Engineer: Which surface of the damage-inducible protein DinB does this 86-residue minibinder cover?

The target sequence is MTPSDSPRAHPLAAHFTAMARNNAWSNLRLYRACLTLTDAAFAERRVSFFPSLQLTLNHILLVDRYYFDALIGGGEGLTIFDNELPYPRAADLWDAQARSDQQLLAFCESLADADLRREVQIDRGPAVGVQREDVGSVLPHVFIHQIHHRGQVHAMLSGTSAAPPQLDEFFLAADAPLRAAELRDLERMRGPRWAALP

The starting binder is GLTIAERARRAARAADDEDDREDLRILADFFEALEAGDRSVLFGSSGPLYEAFAAQRRLYERAVERGDESLIELFKEIFARLSALL

Modelled complex:
């Protein structure tokens, strides 16, 4: 048995893993609310930048795929946006978002701090060209983009029969028991399908 | 070949519908500024990027309503170009 380890500096890569867990948790809660809605309510035109729950949530997924593709050097680039509405129904969209969230989480779990300096090439199209960033800059951008648009979804839910879920809790130690069941659900979902979410 | 701004400008000149002409002009102006290196169009508080997205959406909705397949294809490409700026 080794001596107990002293506390170590909190590595930045571990913060990105925590953010990716929060992201999956936030999407789990948000989609559980959206899945109580009819297809018509999900698609209904509302006052927002993308003017429905359906369009806003598809936008989140498409941007997640675009940046994840760039992070892994997949080369899909702009073609990810060829279809603005790949998943018109909330159930299919949740399955795709859950898979995307699992991929991002696994990516973040694989990082060491040194990996955060690795160059990421982002194809911004012919008008701008390739934008060069690093992993440590791209990840916060993706999480901020997610949070920004989830706020729009949360606001739109106030006009529906579904109550907007609490999304601004995850890191406070005192509140850990309140999220424990959902974190266990997310751990059980680590595998090929998230579509079986309870 | 033509830039997306040039294609939007040509489409605006050829459009029969007055709302299509205006929305295509908005898109052409946006991409011309971006191509000229004016990054303020991405971050301006009045939202030129948001106006471009709104114009693309209006164009797409009208093209779908009319069944205009050639314009639908142009607007899908414009959507992809705008989305890659986020």
């Amino acid at each position: 048995m080794t001596p107990s380890d002293s506390p170590r500096a909190h590595p930045l890569a571990a913060h990105f893993t925590a953010m990716a867990r929060n992201n999956a948790w936030s999407n789990l809660r948000l989609y559980r609310a959206c899945l109580t809605l009819t297809d018509a309510a999900f698609a209904e035109r509302r006052v927002s930048f993308f003017p429905s729950l359906q369009l806003t949530l598809n936008h989140i997924l498409l941007v997640d795929r675009y940046y994840f593709d760039a992070l892994i050097g997949g080369g899909e680039g702009l073609t990810i946006f060829d279809n603005e509405l790949p998943y018109p129904r909330a159930a299919d969209l949740w399955d795709a978002q859950a898979r995307s969230d699992q991929q991002l989480l696994a990516f973040c779990e694989s990082l060491a701090d040194a990996d955060l300096r690795r160059e990421v090439q982002i194809d911004r199209g012919p008008a701008v060209g390739v934008q060069r960033e690093d992993v440590g800059s791209v990840l916060p951008h993706v999480f901020i983009h997610q949070i920004h648009h989830r706020g729009q979804v949360h606001a739109m839910l106030s006009g529906t029969s579904a109550a907007p879920p609490q999304l601004d809790e995850f890191f406070l130690a005192a509140d850990a028991p309140l999220r424990a069941a959902e974190l266990r659900d997310l751990e059980r979902m680590r595998g090929p399908r998230w579509a079986a979410l309870p | 070949g033509l830039t997306i701004a040039e294609r939007a400008r040509r489409a605006a000149r050829a459009a029969d519908d007055e709302d299509d002409r205006e929305d295509l002009r908005i898109l052409a102006d946006f991409f011309e500024a971006l191509e000229a290196g004016d990054r303020s169009v991405l971050f301006g508080s009045s939202g030129p990027l948001y106006e471009a997205f709104a114009a693309q959406r209006r164009l797409y909705e009208r093209a779908v309503e009319r069944g205009d397949e050639s314009l639908i294809e142009l607007f899908k490409e414009i959507f992809a170009r705008l989305s890659a700026l986020l």

Analyst: It covers a patch of helices and loops rich in aromatic residues, including DinB's Phe49, Phe50, Tyr66 and Phe81, with charges at Arg45 and Glu84. All structures and binding effects discussed here are computed, not measured.

On the binder's fourth helix, Tyr50 meets target Phe49, Phe53 meets target Phe49 and Phe50, and Arg57 and Glu61 form salt bridges with target Glu84 and Arg45, respectively. On its fifth helix, Phe79, Ala80 and Ser83 gather around target Phe81. Binder Ala84 and Leu86 make backbone hydrogen bonds, while Leu34 and Glu35, on the second helix, rest against the target loop carrying Ala127.

Engineer: With that design as the template, what comes of changing Phe31 to Met, Leu34 to Asn and Leu86 to Tyr?

Analyst: This variant is predicted to impair binding. In the template, Leu34 lies against target Ala127 and Val128, Phe31 grazes Ala127, and the Leu86 backbone bonds to target Tyr67 and His141. The variant cannot be placed reliably, so its contacts are unknown, and no single replacement can be blamed.

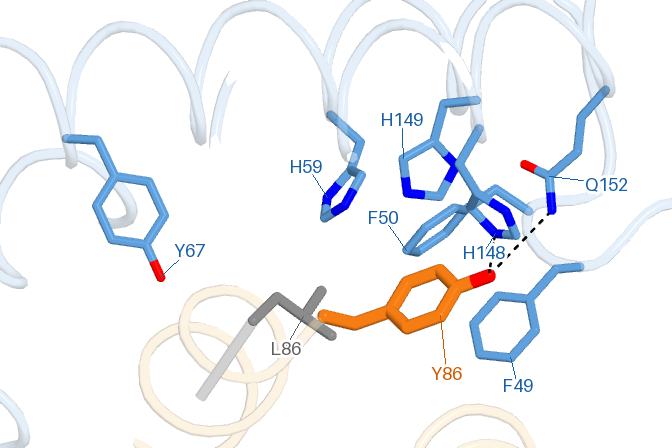
Binder Leu86 to Tyr, with the old side chain gray, the new one orange, and target residues including Tyr67 and His149 blue. Each close-up shows one of several predicted models, with close polar atoms joined by dashes; the text follows the consensus of the predictions, so the two can differ.

Engineer: What about Leu34 to Arg, Ser83 to Phe and Ala84 to Ile?

Analyst: Together they are expected to reduce affinity sharply. The small Ser83 and Ala84 originally sit against target Phe81 and Tyr66, respectively. Larger side chains might crowd them, but there is no dependable model of this complex to show it.

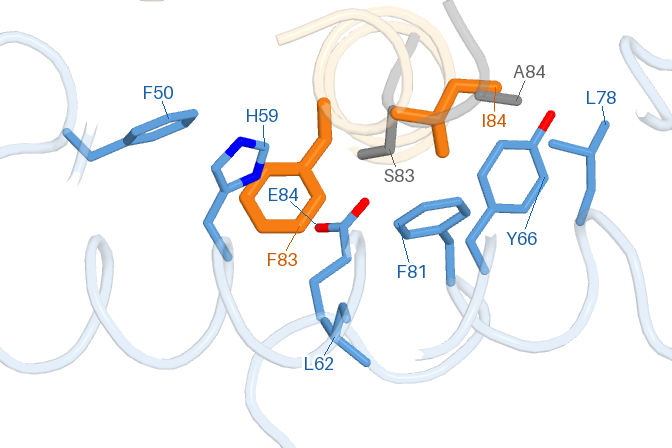
Binder Ala84 to Ile and Ser83 to Phe, near target Tyr66, Leu78 and Phe81.

Engineer: And Leu34 to Tyr alone?

Analyst: That is predicted to be deleterious. The binding arrangement is uncertain, though a broad ring with a polar tip may suit the target's aliphatic Ala127 and Val128 less well than leucine does.

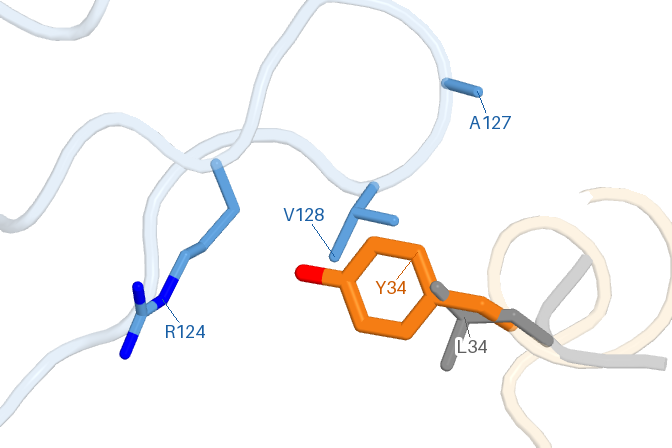
Binder Leu34 to Tyr, beside target Arg124, Ala127 and Val128.

Engineer: How does Leu85 to Met, on the fifth helix, fare?

Analyst: It is predicted to diminish binding. Leu85 only brushes target Arg124 and Val128, and the variant has no trustworthy placement, so contacts leave this unexplained.

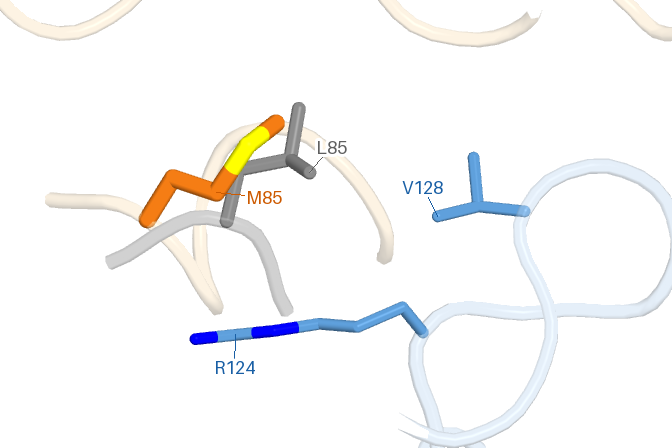
Binder Leu85 to Met, with target Arg124 and Val128.

Engineer: What happens with Ser46 to Gly, Gln56 to Arg and Phe75 to Gly?

Analyst: The combination is predicted to boost binding and becomes the template. Gln56 has no lasting target contact, whereas Arg56 reaches from the fourth helix to form a salt bridge with target Glu84. Binder positions 46, in a loop, and 75, on the fifth helix, make no stable contact before or after. The charge pair is a plausible cause, although no variant isolates it.

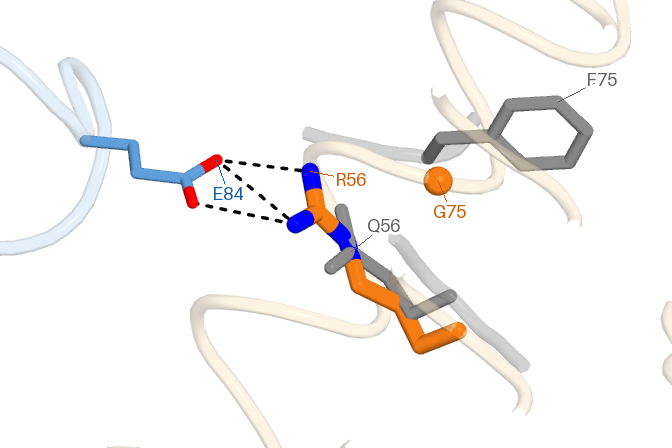
Binder Gln56 to Arg and Phe75 to Gly, with target Glu84.

Engineer: What does Ala84 to Met do on that template?

Analyst: It is predicted to impair binding severely. Methionine keeps alanine's packing against target Tyr66, Leu78 and Arg124 but loses the backbone hydrogen bond to Tyr66. Binder Leu86 trades its bond to target Tyr67 for other contacts, and binder Leu34 leaves its target loop. The extra bulk seems to shift the binder.

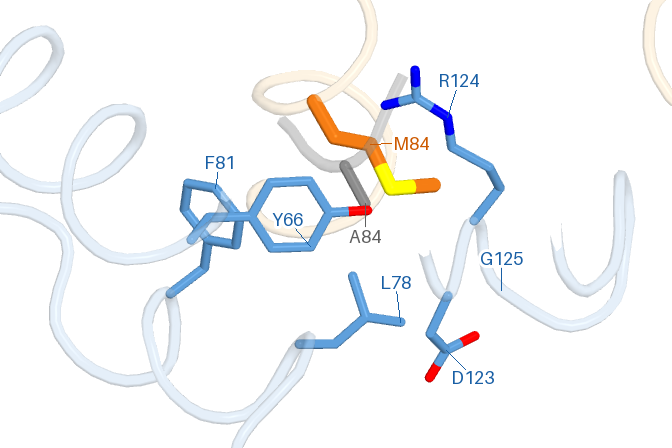
Binder Ala84 to Met, among target Tyr66, Leu78 and Arg124.

Engineer: Suppose we combine Phe53 to Trp, Tyr60 to Arg and Phe79 to Tyr?

Analyst: The set is predicted to be neutral, so the template stays. Trp53 adds a contact with target His59, and Tyr79 with target Leu62. Arg60, unlike the tyrosine, pairs with target Glu84, but binder Arg57 loses that salt bridge. One arginine may simply substitute for another.

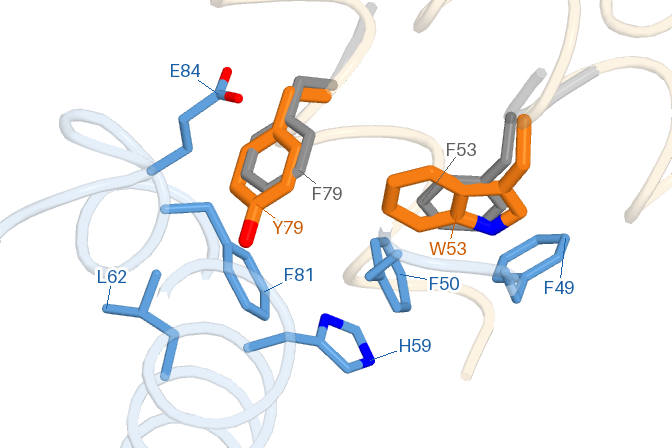
Binder Phe79 to Tyr and Phe53 to Trp, with target Phe49, Phe50, His59, Leu62 and Phe81.

Engineer: And Phe53 to Met?

Analyst: This replacement is expected to enhance affinity, and it is carried forward. Methionine touches the same target residues, Phe49 and Phe50. Its flexible, nonpolar chain may fit their rings more comfortably, though the contacts alone do not explain the gain.

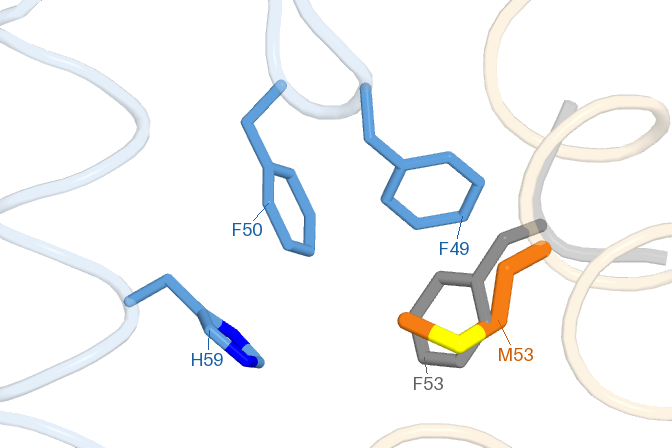
Binder Phe53 to Met, near target Phe49, Phe50 and His59.

Engineer: How about Phe79 to Trp, Ser83 to Gly and Leu85 to His?

Analyst: Those are predicted to diminish binding. Trp79 gives up target Leu62, reaches Phe50 and His59, and bonds to the backbone of target Phe81. His85 settles against target Arg124. However, Gly83 loses serine's packing on Phe81, and binder Met53 loses both its aromatic partners. The new contacts may come at the expense of more useful ones.

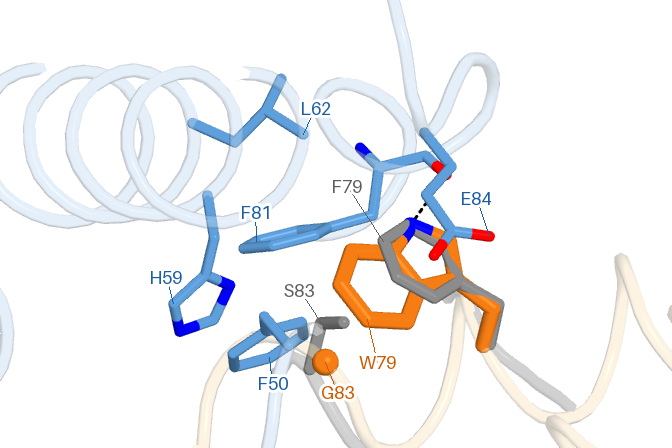
Binder Phe79 to Trp and Ser83 to Gly, with target Phe50, His59 and Phe81.

Engineer: What follows from Arg81 to Gln?

Analyst: It is predicted to be beneficial and joins the template. Both side chains lie against target Pro126 from the fifth helix, and binder Ala80 eases away from target Phe81, so the contacts offer no clear reason. Removing a positive charge near the loop bearing target Arg124 could help.

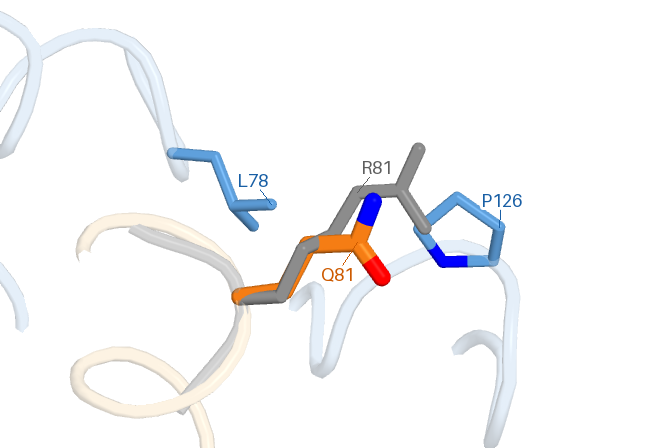
Binder Arg81 to Gln, with target Leu78 and Pro126.

Engineer: And Phe31 to Met, Ala80 to Asp and Leu85 to Val?

Analyst: That variant is predicted to be strongly deleterious. Asp80 brings a negative charge close to target Asp82, binder Gln81 rearranges along its target loop, and binder Ala84 loses its packing and hydrogen bond with target Tyr66. Binder positions 31 and 85 make little or no contact either way. Repulsion is a reasonable suspect, but it is not tested alone.

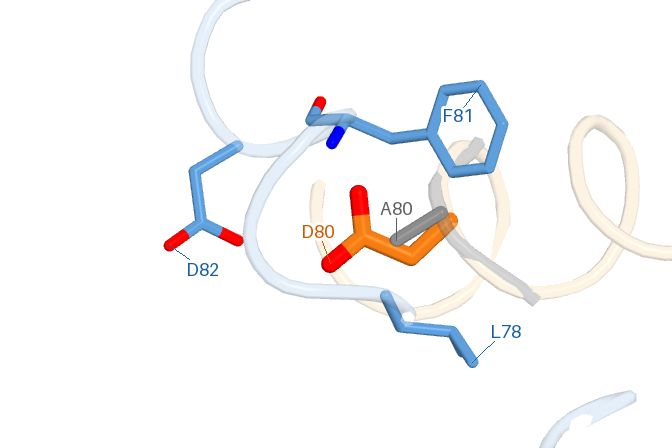
Binder Ala80 to Asp, beside target Leu78, Phe81 and Asp82.

Engineer: What is the effect of Arg39 to His, Arg57 to Ser and Tyr60 to Leu?

Analyst: They are expected to reduce affinity greatly. Ser57 loses both arginine's salt bridge to target Glu84 and its packing against target Pro51. Binder Arg39 and Tyr60 only skim the target to begin with, which suggests, without proving, that position 57 matters most.

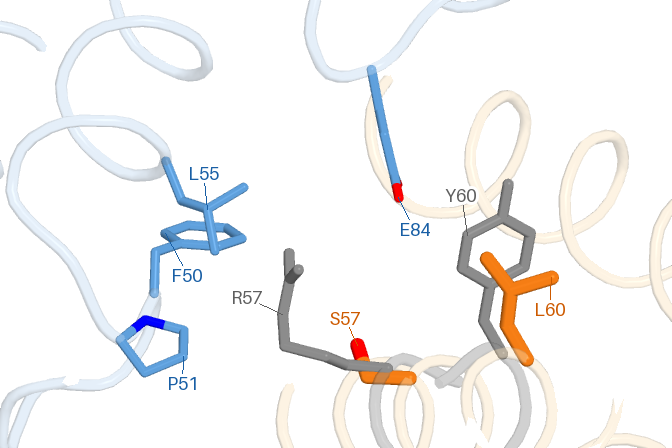
Binder Arg57 to Ser and Tyr60 to Leu, near target Pro51 and Glu84.

Engineer: What if the only replacement is Arg57 to Trp?

Analyst: It is predicted to diminish binding substantially. Tryptophan lies against target Phe50, Pro51 and Leu55 but cannot form the salt bridge to Glu84, and binder Leu86 loses its bond to target Tyr67. Nonpolar contact apparently cannot stand in for charge here.

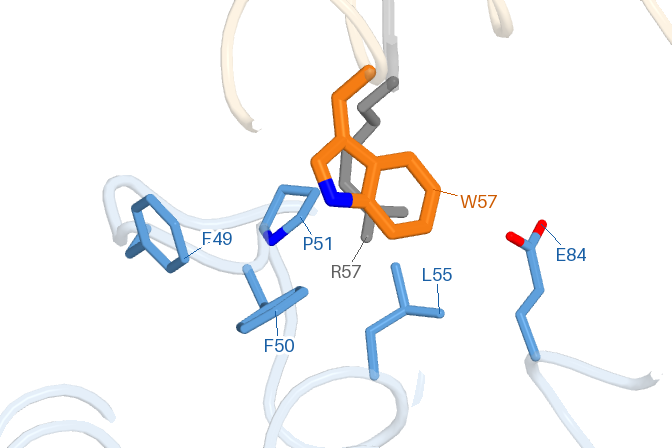
Binder Arg57 to Trp, with target Phe50, Pro51, Leu55 and Glu84.

Engineer: How does Leu34 to Phe compare with the template?

Analyst: It is predicted to impair binding markedly. The ring keeps target Val128 but loses Ala127, and binder Gln81 parts from target Pro126. As with tyrosine, this suggests the loop accommodates leucine better than an aromatic ring.

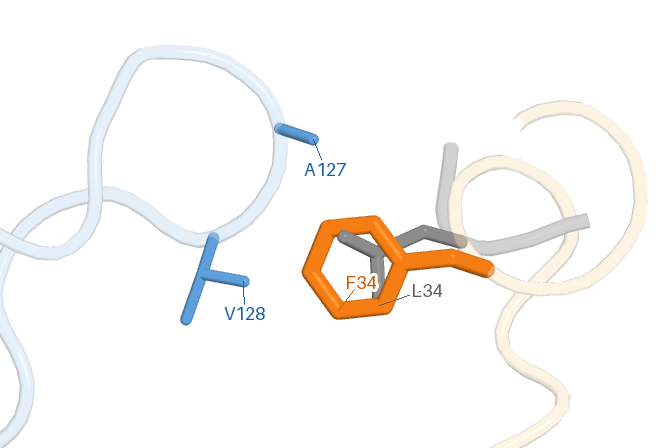
Binder Leu34 to Phe, beside target Ala127 and Val128.

Engineer: What about Arg39 to Gln, Glu61 to Asn and Leu86 to Lys?

Analyst: These are predicted to be deleterious. Gln39 loses only glancing contacts, but Asn61 gives up the salt bridge to target Arg45. Lys86 gains hydrogen bonds to target His59 and His149 while losing the backbone bond to His141. The gains seem not to cover the losses.

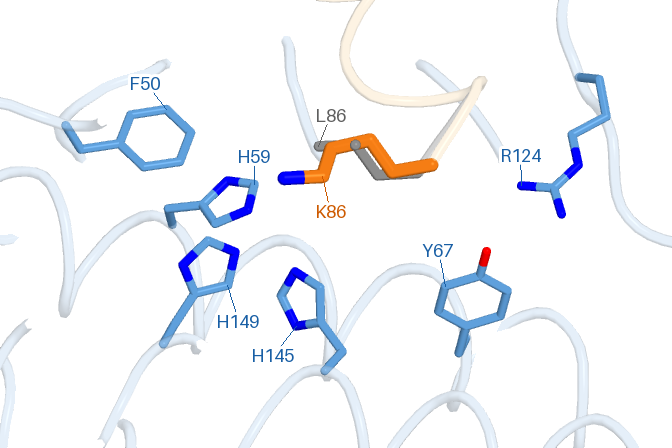
Binder Leu86 to Lys, among target His59, Tyr67 and His149.

Engineer: And Ala84 to Ile by itself?

Analyst: It is expected to reduce affinity steeply. Isoleucine adds contact with target Phe81 but loses the backbone bond to Tyr66, while binder Leu86 swaps target Tyr67 and His141 for Phe49 and His145. This echoes methionine and implies that bulk here displaces the binder's tail.

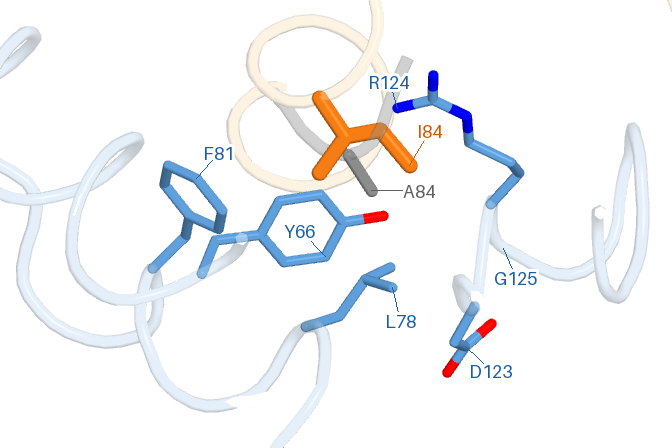
Binder Ala84 to Ile, with target Tyr66, Leu78, Phe81 and Arg124.

Engineer: Which design is best overall?

Analyst: It is the template carrying Ser46 to Gly, Phe53 to Met, Gln56 to Arg, Phe75 to Gly and Arg81 to Gln. Together these are predicted to improve binding greatly over the start, and the interface is modelled with confidence.

Its sequence is GLTIAERARRAARAADDEDDREDLRILADFFEALEAGDRSVLFGSGGPLYEAMAARRRLYERAVERGDESLIELGKEIFAQLSALL

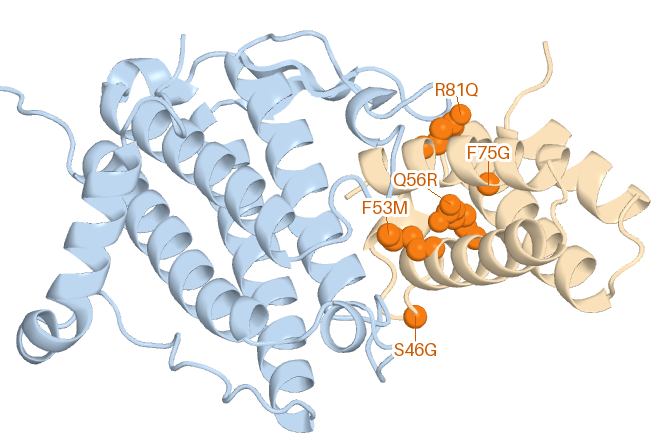
The whole final complex, with the target pale blue, the binder pale orange and side chains that differ from the start as orange spheres.

Engineer: So what does DinB want from a binder?

Analyst: The predictions favor matched charges and close-fitting side chains. On the binder's fourth helix, that means Arg57, and probably Arg56, facing target Glu84, with Glu61 likely useful opposite target Arg45. Flexible, nonpolar Met53 suits the target's Phe49 and Phe50. Aliphatic Leu34 and neutral Gln81 suit the target loop from Pro126 to Val128, while binder Phe79 and Ser83 cover target Phe81. Binder position 84 is best kept as small as alanine, which appears to preserve its backbone bond to target Tyr66 and those of Leu86 to target Tyr67 and His141.

The predictions disfavor bulk at binder position 84, aromatic rings at 34, methionine at 85 and uncharged replacements at 57. Less certainly, they also argue against an acid at 80, next to the target's Asp82.